Nanobody design against a Bacillaceae acylphosphatase

An arginine at the start of a helix is the most distinctive residue of this site on acylphosphatase, an enzyme that hydrolyses acyl phosphates. A glycine-containing loop leads into the helix, and phenylalanines lie alongside. The binder is a 120-residue nanobody. All structures and binding effects described here are computed, and none is measured.

Target sequence: MKYVRIHVRGRVQGVGFRFFTQQLAMEHHVFGWVRNEDDGSVLIEATADDQDMKNFITQIKQGPSRFAKVQEADVTKLKGDPGFTSFGIKG

Starting nanobody: EVQLVESGGGLVQAGGSLRLSCAASGFTVSTAFMYWYRQAPGKEREWVAAIGPGDITYYADSVKGRFTISRDNSKNTVYLQMNSLKPEDTAVYYCNVDHFGPGGGGGYYWGQGTQVTVSS

Predicted structure:
């Protein structure tokens, strides 16, 4: 089980990014949440098995929406188990 | 201010149809990503349909072929045409937009919801 924070910058708000991130998470059995930040970035916290997490991060970096342009994606490994059981969109 | 107002919900027998409306103000629907979600009692809110720029549409597997999302730009309104309704479609249906606020900040705005009840 991997637990990460992903901070995404670029043209990532108002382009369906959070929606397509949730769809991608469901496809790859990733749990957690995604949120818009006030500075125009998107923040993700996620848990998954190793291969599912690798695939998820790869797709996030490529942009889960054809309308998005990801310029930076900072991935930080976190410790512990937050107990996520679904993937939600936060505000 | 962004506002979304859903309407068109009601009680319908299985196999029936309803058309939901989402009247939008504070932004232009034609260039936005607009969504329908639903929440059944005791369940998490789940995505149903989306419409993006250029009228590109997306559907959850559970509704594909039965539901159609569309928009009328002259009325700044998004629709959800629901056909072949099933009891499992019973839920509060919410309209949603992923919109940039003034100054470039993002916002995720919801309507109040409209109840759809499908009886067997």
């Amino acid at each position: 089980m991997k637990y990460v924070r992903i901070h995404v910058r670029g043209r990532v708000q108002g382009v369906g990014f959070r929606f397509f991130t949730q769809q991608l998470a469901m496809e790859h059995h990733v749990f957690g949440w995604v949120r818009n930040e006030d500075d125009g970035s998107v923040l993700i916290e996620a848990t998954a098995d190793d291969q599912d997490m690798k695939n998820f991060i790869t797709q996030i970096k490529q942009g889960p929406s054809r309308f998005a342009k990801v310029q930076e994606a900072d991935v930080t490994k976190l410790k512990g188990d937050p107990g996520f059981t679904s993937f939600g969109i936060k505000g | 201010e962004v506002q979304l107002v859903e309407s068109g919900g009601g009680l319908v027998q299985a196999g029936g149809s309803l058309r939901l409306s989402c009247a939008a103000s504070g932004f232009t629907v034609s260039t936005a990503f607009m969504y329908w979600y639903r929440q059944a009692p005791g369940k998490e809110r789940e995505w149903v349909a989306a419409i993006g720029p250029g009228d590109i549409t997306y559907y959850a597997d559970s509704v594909k072929g039965r539901f159609t999302i569309s928009r009328d730009n002259s009325k700044n309104t998004v629709y959800l045409q629901m056909n072949s309704l099933k009891p499992e479609d019973t839920a509060v249906y919410y309209c949603n937009v992923d919109h940039f606020g003034p100054g470039g900040g993002g916002g995720y705005y919801w309507g109040q919801g409209t109840q759809v009840t499908v009886s067997s």

Numbering is sequential along each chain and follows no antibody scheme. Every replacement is in the binder and is judged against the parent, meaning the best design so far.

Round 1. I56W enlarges a CDR2 isoleucine that only grazes the target's Arg66 and Phe67. The variant is about as good a predicted binder as the parent, which stays. Trp56 lies against the target's Phe19 and Phe20, while the binder's Tyr58 loses its hold on Phe20. One aromatic contact seems to be traded for another.

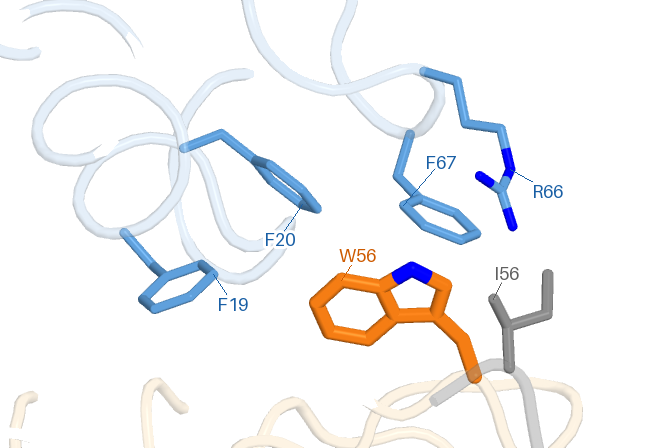
I56W near the target's Phe19, Phe20, Arg66 and Phe67, with the old side chain gray, the new one orange and target residues blue. In every panel, a dashed line is a polar contact in that particular model; the text follows the consensus of the predictions, so the two can differ.

Round 2. D98E lengthens the CDR3 aspartate that forms a salt bridge with the target's Arg18. Predicted binding is essentially unchanged, and the parent keeps Asp98. Glu98 retains the bridge, rests against the target's Gly14 and Gly16 and hydrogen bonds to their backbone. The site appears to accept a carboxylate at either length.

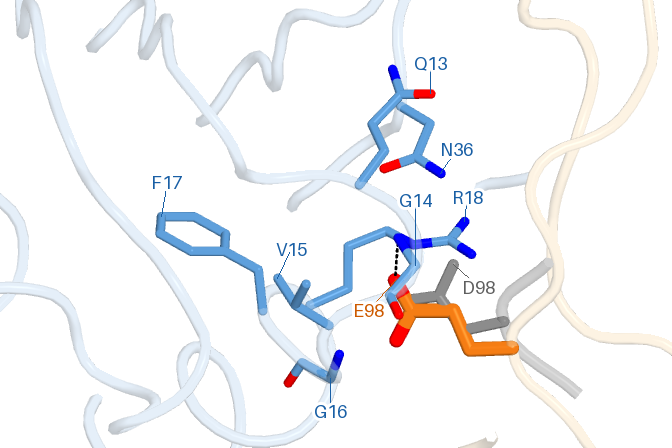
D98E beside the target's stretch from Gln13 to Arg18, and Asn36.

Round 3. D98V puts a branched hydrophobic residue in place of the same partner of the target's Arg18. This is a poorer predicted binder and is dropped. No reliable pose emerges, so its contacts are unknown. Valine can neither balance the arginine's charge nor accept hydrogen bonds with its side chain, which probably explains the loss.

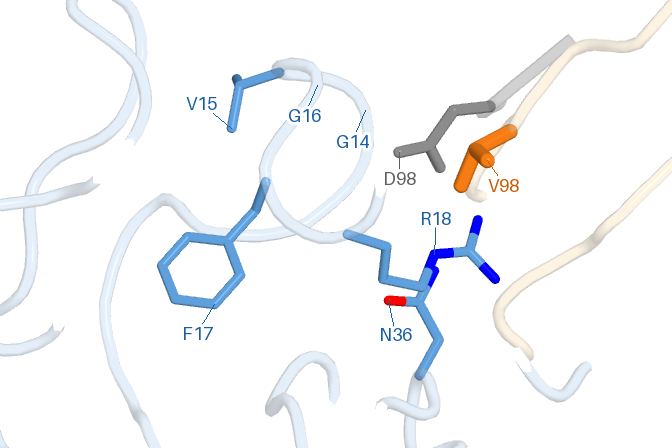
D98V laid onto the parent's pose, with the target's Gly14 to Arg18 and Asn36.

Round 4. D98A trims that aspartate, still paired with the target's Arg18, to a methyl group. The result is again a poorer predicted binder, with no dependable placement. Alanine is too small to be likely to clash, so the missing carboxylate is the simplest explanation for this result and for valine's. Asp98 stays.

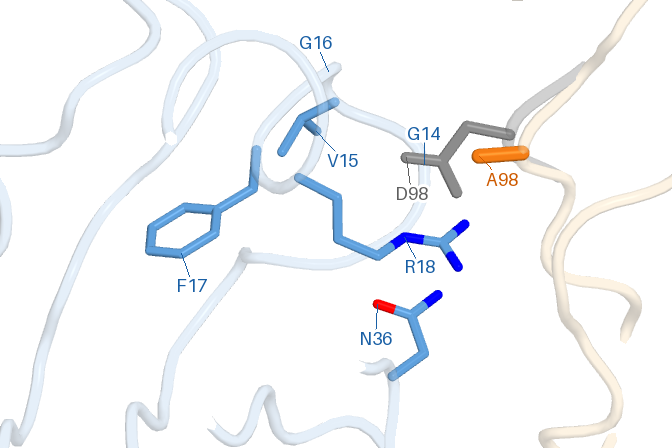
D98A overlaid on the parent's pose, near the target's Gly14 to Arg18 and Asn36.

Round 5. F33R introduces a positive charge in CDR1, where phenylalanine sits against the target's Val15, Gly16 and Phe67. The parent remains in place, as the variant is a poorer predicted binder. Its pose is uncertain, but this patch is largely nonpolar, and burying a guanidinium group there would plausibly be costly.

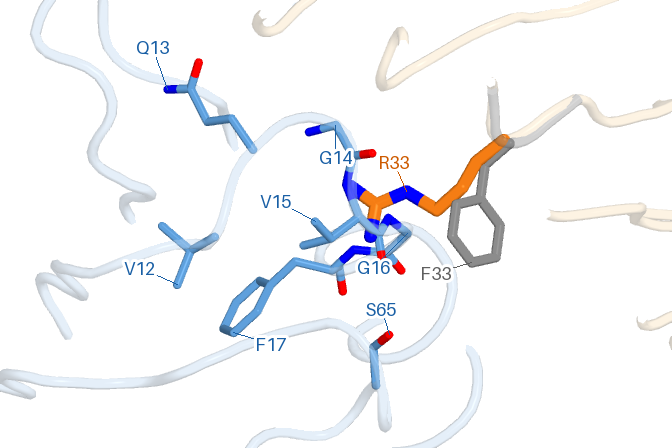
F33R laid onto the parent's pose, with the target's Val12 to Phe17 and Ser65.

Round 6. F33M exchanges the same ring on the target's Val15, Gly16 and Phe67 for a flexible thioether chain. This gives a better predicted binder, which becomes the parent. Met33 keeps those contacts and also reaches the target's Phe20, perhaps because an unbranched nonpolar chain can follow the surface more closely. The gain comes even though the binder's Phe100 and Gly106 loosen from the target's Gln13, and the binder's Tyr108 leaves Arg18.

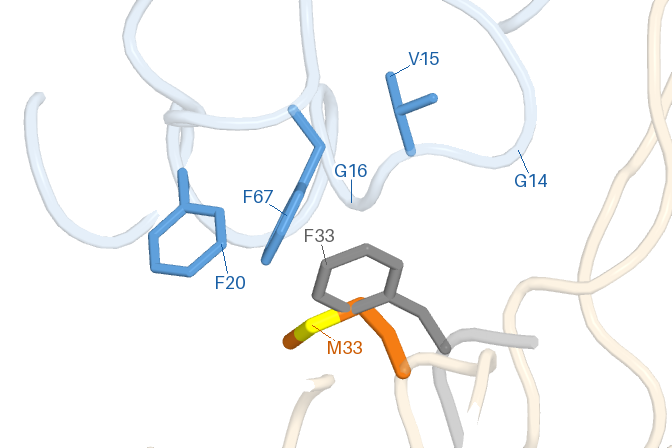
F33M among the target's Gly14, Val15, Gly16, Phe20 and Phe67.

Round 7. Y108D turns a CDR3 tyrosine resting on the target's Ile89 into a short acid. The variant is a far poorer predicted binder and is set aside. It has no trustworthy pose. In this parent, with the rest of CDR3 as it stands, the aspartate may give up the ring's packing without finding anything to make up for it.

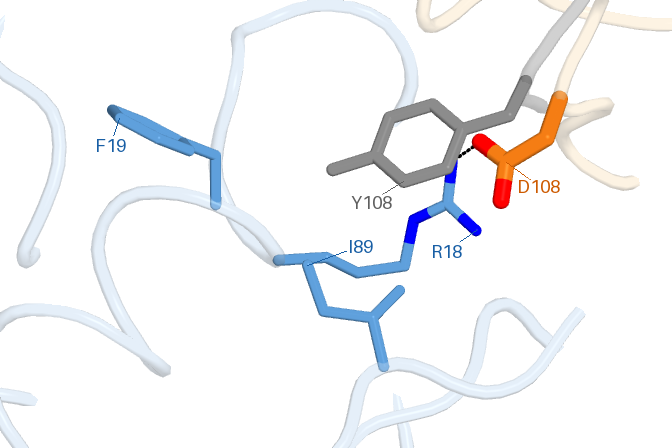
Y108D with the target's Arg18, Phe19 and Ile89.

Round 8. M33L substitutes leucine for the methionine that touches the target's Val15, Gly16, Phe20 and Phe67. Leucine makes a poorer predicted binder, with no settled pose, and Met33 is retained. Being hydrophobic is evidently not enough here. Leucine is branched and shorter than methionine or phenylalanine, so it may fit the patch less well.

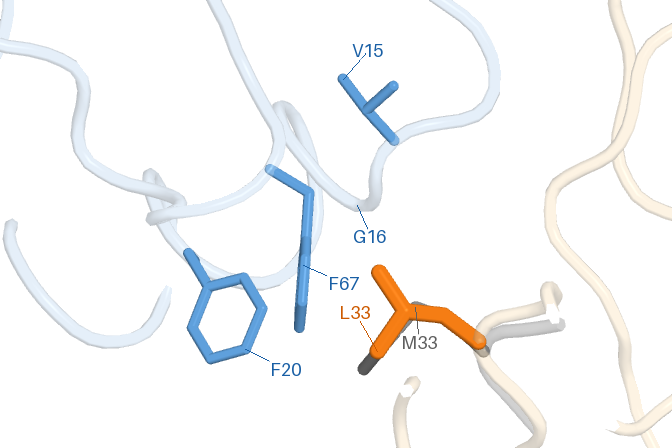
M33L against the target's Val15, Gly16, Phe20 and Phe67.

Round 9. G101A adds a methyl group to a CDR3 glycine with no lasting target contact. The variant is neither a better nor a poorer predicted binder, and is not carried forward. Ala101 also stays clear of the target. The binder's Phe100 regains packing on the target's Gln13, and Tyr108 on the target's Arg18, without apparent benefit.

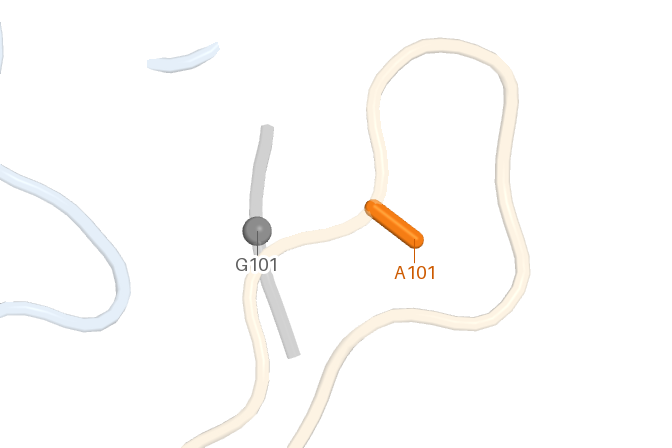
G101A, with no target residue close enough to draw.

Round 10. G103Q places a polar side chain on a CDR3 glycine that just brushes the target's Asp38. The two designs are comparable predicted binders, so the parent stands. Gln103 finds no steady partner, although the binder's Phe100 settles on the target's Gln13. The glutamine probably remains in solvent, where it matters little.

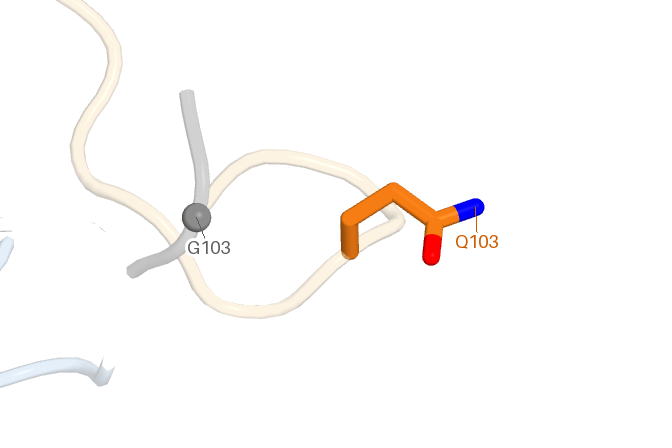
G103Q with the parent laid onto the new pose, and no target residue near enough to show.

Round 11. D98S swaps a carboxylate for a hydroxyl where, in the current parent, Asp98 bridges to the target's Arg18 and hydrogen bonds to the Gly16 backbone. A far poorer predicted binder results, lacking a reliable pose, and it is discarded. Together with valine, alanine and glutamate, serine suggests that this position needs a negative charge and that polarity alone falls short.

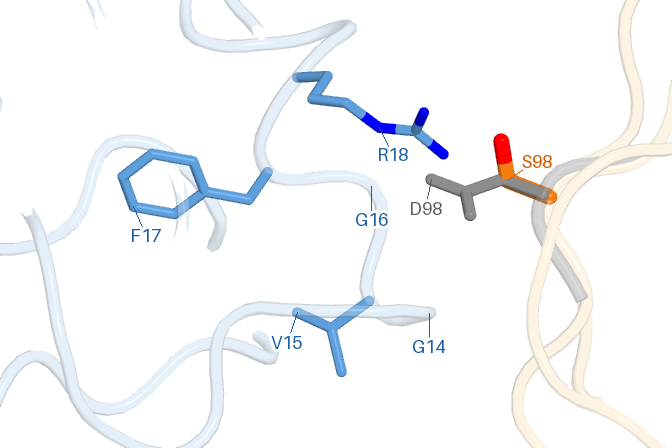
D98S laid onto the parent's pose, beside the target's Gly14 to Arg18.

Round 12. P53W puts a large indole in place of the CDR2 proline that lies against the target's Phe67. The variant is a poorer predicted binder, and Pro53 stays. With no convincing pose, the cause is open. Tryptophan may be too bulky, or the loop may rely on proline to hold its shape.

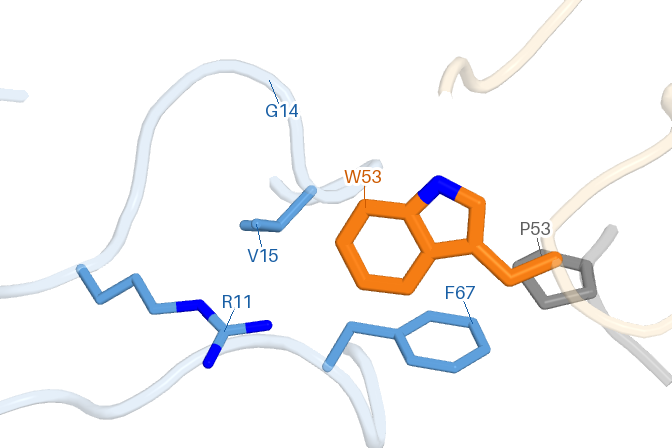
P53W near the target's Arg11, Gly14, Val15 and Phe67.

Round 13. F100A removes a CDR3 ring that only skims the target's Gln13 and Gly14. The smaller residue yields a better predicted binder, and F33M/F100A is the new parent. Ala100 packs against Gln13. The backbone of the binder's Gly105 now hydrogen bonds to the target's Gln13 and to the Glu37 backbone, and that of Gly106 to the target's Asn36. Losing the ring probably lets the glycine-rich loop lie closer to the surface.

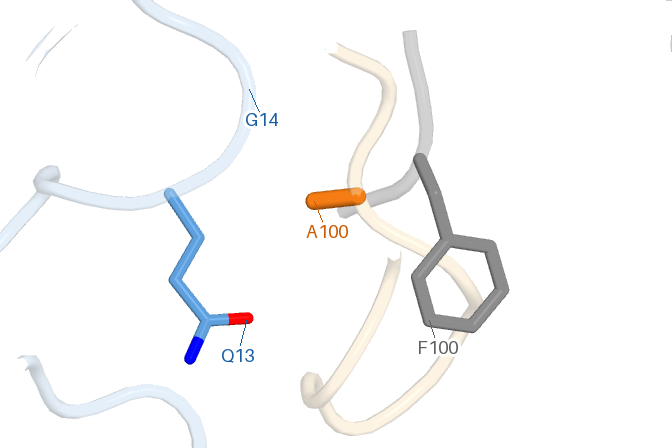
F100A next to the target's Gln13 and Gly14.

Round 14. Y58N changes the CDR2 tyrosine that rests on the target's Phe20 into a small amide. It is a much poorer predicted binder and is not kept. No pose can be trusted, but asparagine is unlikely to cover a phenyl ring as tyrosine does. This fits round 1, where Tyr58 loses that contact without penalty while a tryptophan takes over.

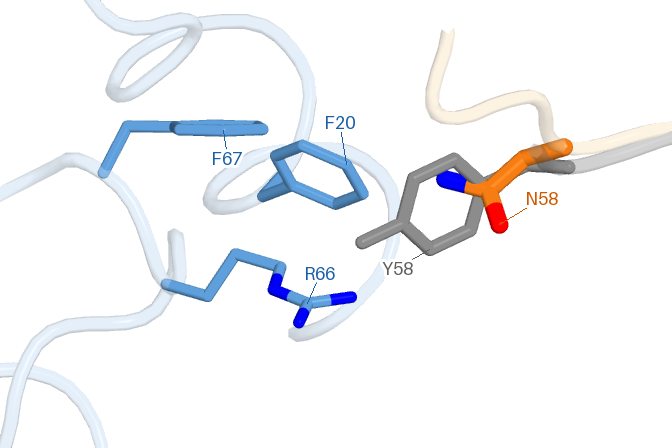
Y58N with the target's Phe20, Arg66 and Phe67.

Round 15. G103L tries a hydrophobic residue at the CDR3 glycine, which now lightly touches the target's Asp38, Asp39 and Gly40. The variant is an equivalent predicted binder, leaving the parent unchanged. Leu103 merely grazes Asp38, and the binder's Tyr108 picks up packing on the target's Arg18. As with glutamine, the side chain seems too peripheral to matter.

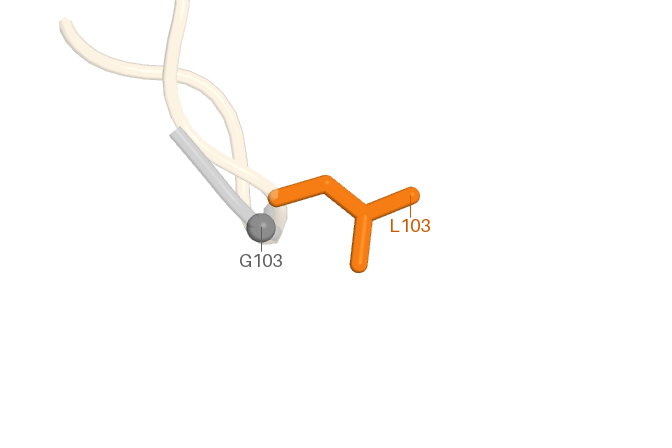
G103L, with no target residue within drawing range.

Round 16. G54D/H99Y/G105K/Y108D alters CDR2 and CDR3 together. In the parent, Gly54 has no steady contact, His99 grazes the target's Gly14, Gly105 hydrogen bonds through its backbone to the target's Gln13 and Glu37, and Tyr108 rests on the target's Ile89. The combination is a far better predicted binder and becomes the parent. Asp54 forms a salt bridge with the target's Arg66 and packs on Phe67, while Asp108 bridges to the target's Arg18. Lys105 lies against the target's Asp38 and hydrogen bonds to its backbone, and Tyr99 still only grazes Gly14. The binder's Met33, Ala50 and Tyr58 gain contact with the target's Phe19, whereas Ile56 leaves the target's Arg66 and Phe67, and Ala100 leaves Gln13. Better charge matching is a plausible reason, but no single replacement can be credited. Y108D alone is strongly unfavorable in round 7, so its effect may depend on the surrounding sequence.

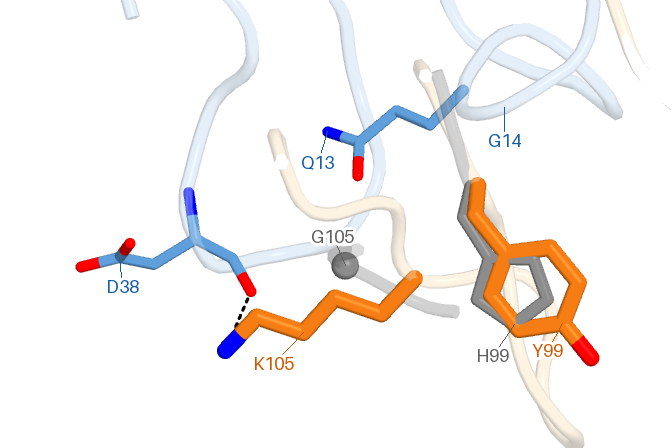
G105K and H99Y near the target's Gln13, Gly14 and Asp38, with the parent laid onto the new pose.

Round 17. G106H adds an imidazole to the CDR3 glycine whose backbone hydrogen bonds to the target's Gln13. This variant is a far poorer predicted binder, so Gly106 stays. His106 both packs on and hydrogen bonds to Gln13, but the binder's Lys105 loses its contacts with the target's Asp38, and Asp98 no longer packs on the target's Gly14. The side chain likely displaces the loop, costing more than its own contacts return.

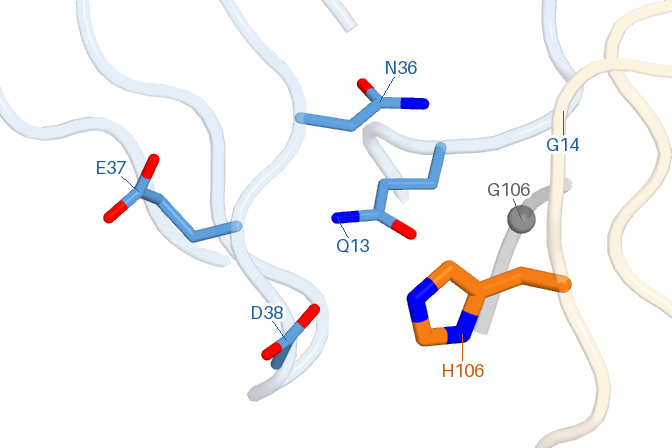
G106H among the target's Gln13, Gly14, Asn36, Glu37 and Asp38.

Round 18. G107Y places an aromatic ring on the next CDR3 glycine, which has no persistent contact with the target. The outcome is a better predicted binder, and the replacement is kept. Tyr107 makes no steady contact either, though the binder's Ala100 now packs on the target's Gly14. The contacts do not clearly explain the gain. Tyrosine may help by restricting a flexible loop.

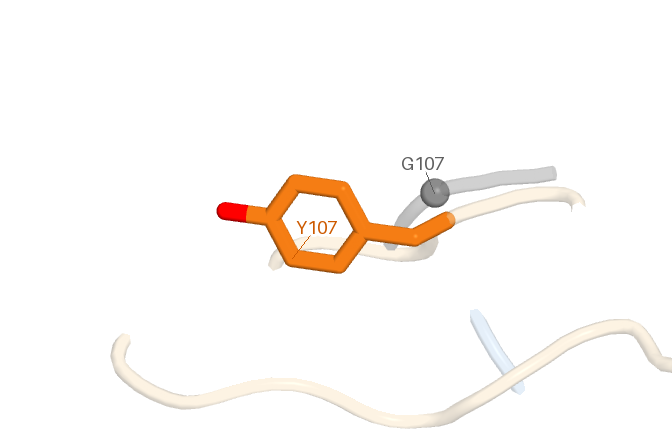
G107Y, with no target residue close enough to be shown.

The best design overall is F33M/G54D/H99Y/F100A/G105K/G107Y/Y108D. It is a far better predicted binder than the starting nanobody, and its interface is modelled with confidence.

Final nanobody: EVQLVESGGGLVQAGGSLRLSCAASGFTVSTAMMYWYRQAPGKEREWVAAIGPDDITYYADSVKGRFTISRDNSKNTVYLQMNSLKPEDTAVYYCNVDYAGPGGKGYDYWGQGTQVTVSS

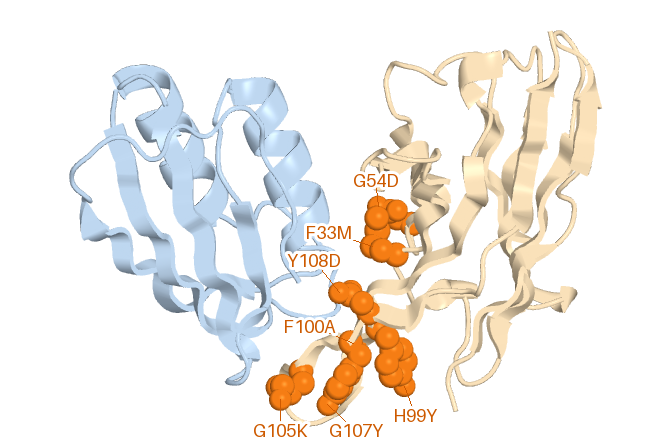
The whole final complex, with the target pale blue, the binder pale orange and side chains that differ from the start as orange spheres.

For this target, the predictions favor acids facing the arginines. The clearest requirement is a carboxylate at binder position 98, where aspartate or glutamate pairs with the target's Arg18 and the backbone of Gly14 and Gly16. Neutral replacements there are best avoided. The binder's Asp54, facing Arg66, and Asp108, facing Arg18, are favored only as part of a set that includes Tyr99 and Lys105, the latter against the target's Asp38.

The predictions also favor well-fitted nonpolar cover for the target's Phe19, Phe20 and Phe67. The binder supplies it with Met33, Pro53 and Tyr58, supported on Phe19 by Tyr35, Trp47 and Ala50. Arginine or leucine at 33, tryptophan at 53 and asparagine at 58 all weaken predicted binding.

Beside the target's Gln13 and Gly14, small binder residues are preferred, with alanine over phenylalanine at 100 and glycine over histidine at 106. Tyrosine is favored at 107 despite lacking steady contact, while the replacements tried at 56, 101 and 103 make little difference. A new contact is worth little in these predictions if it comes at the expense of its neighbors.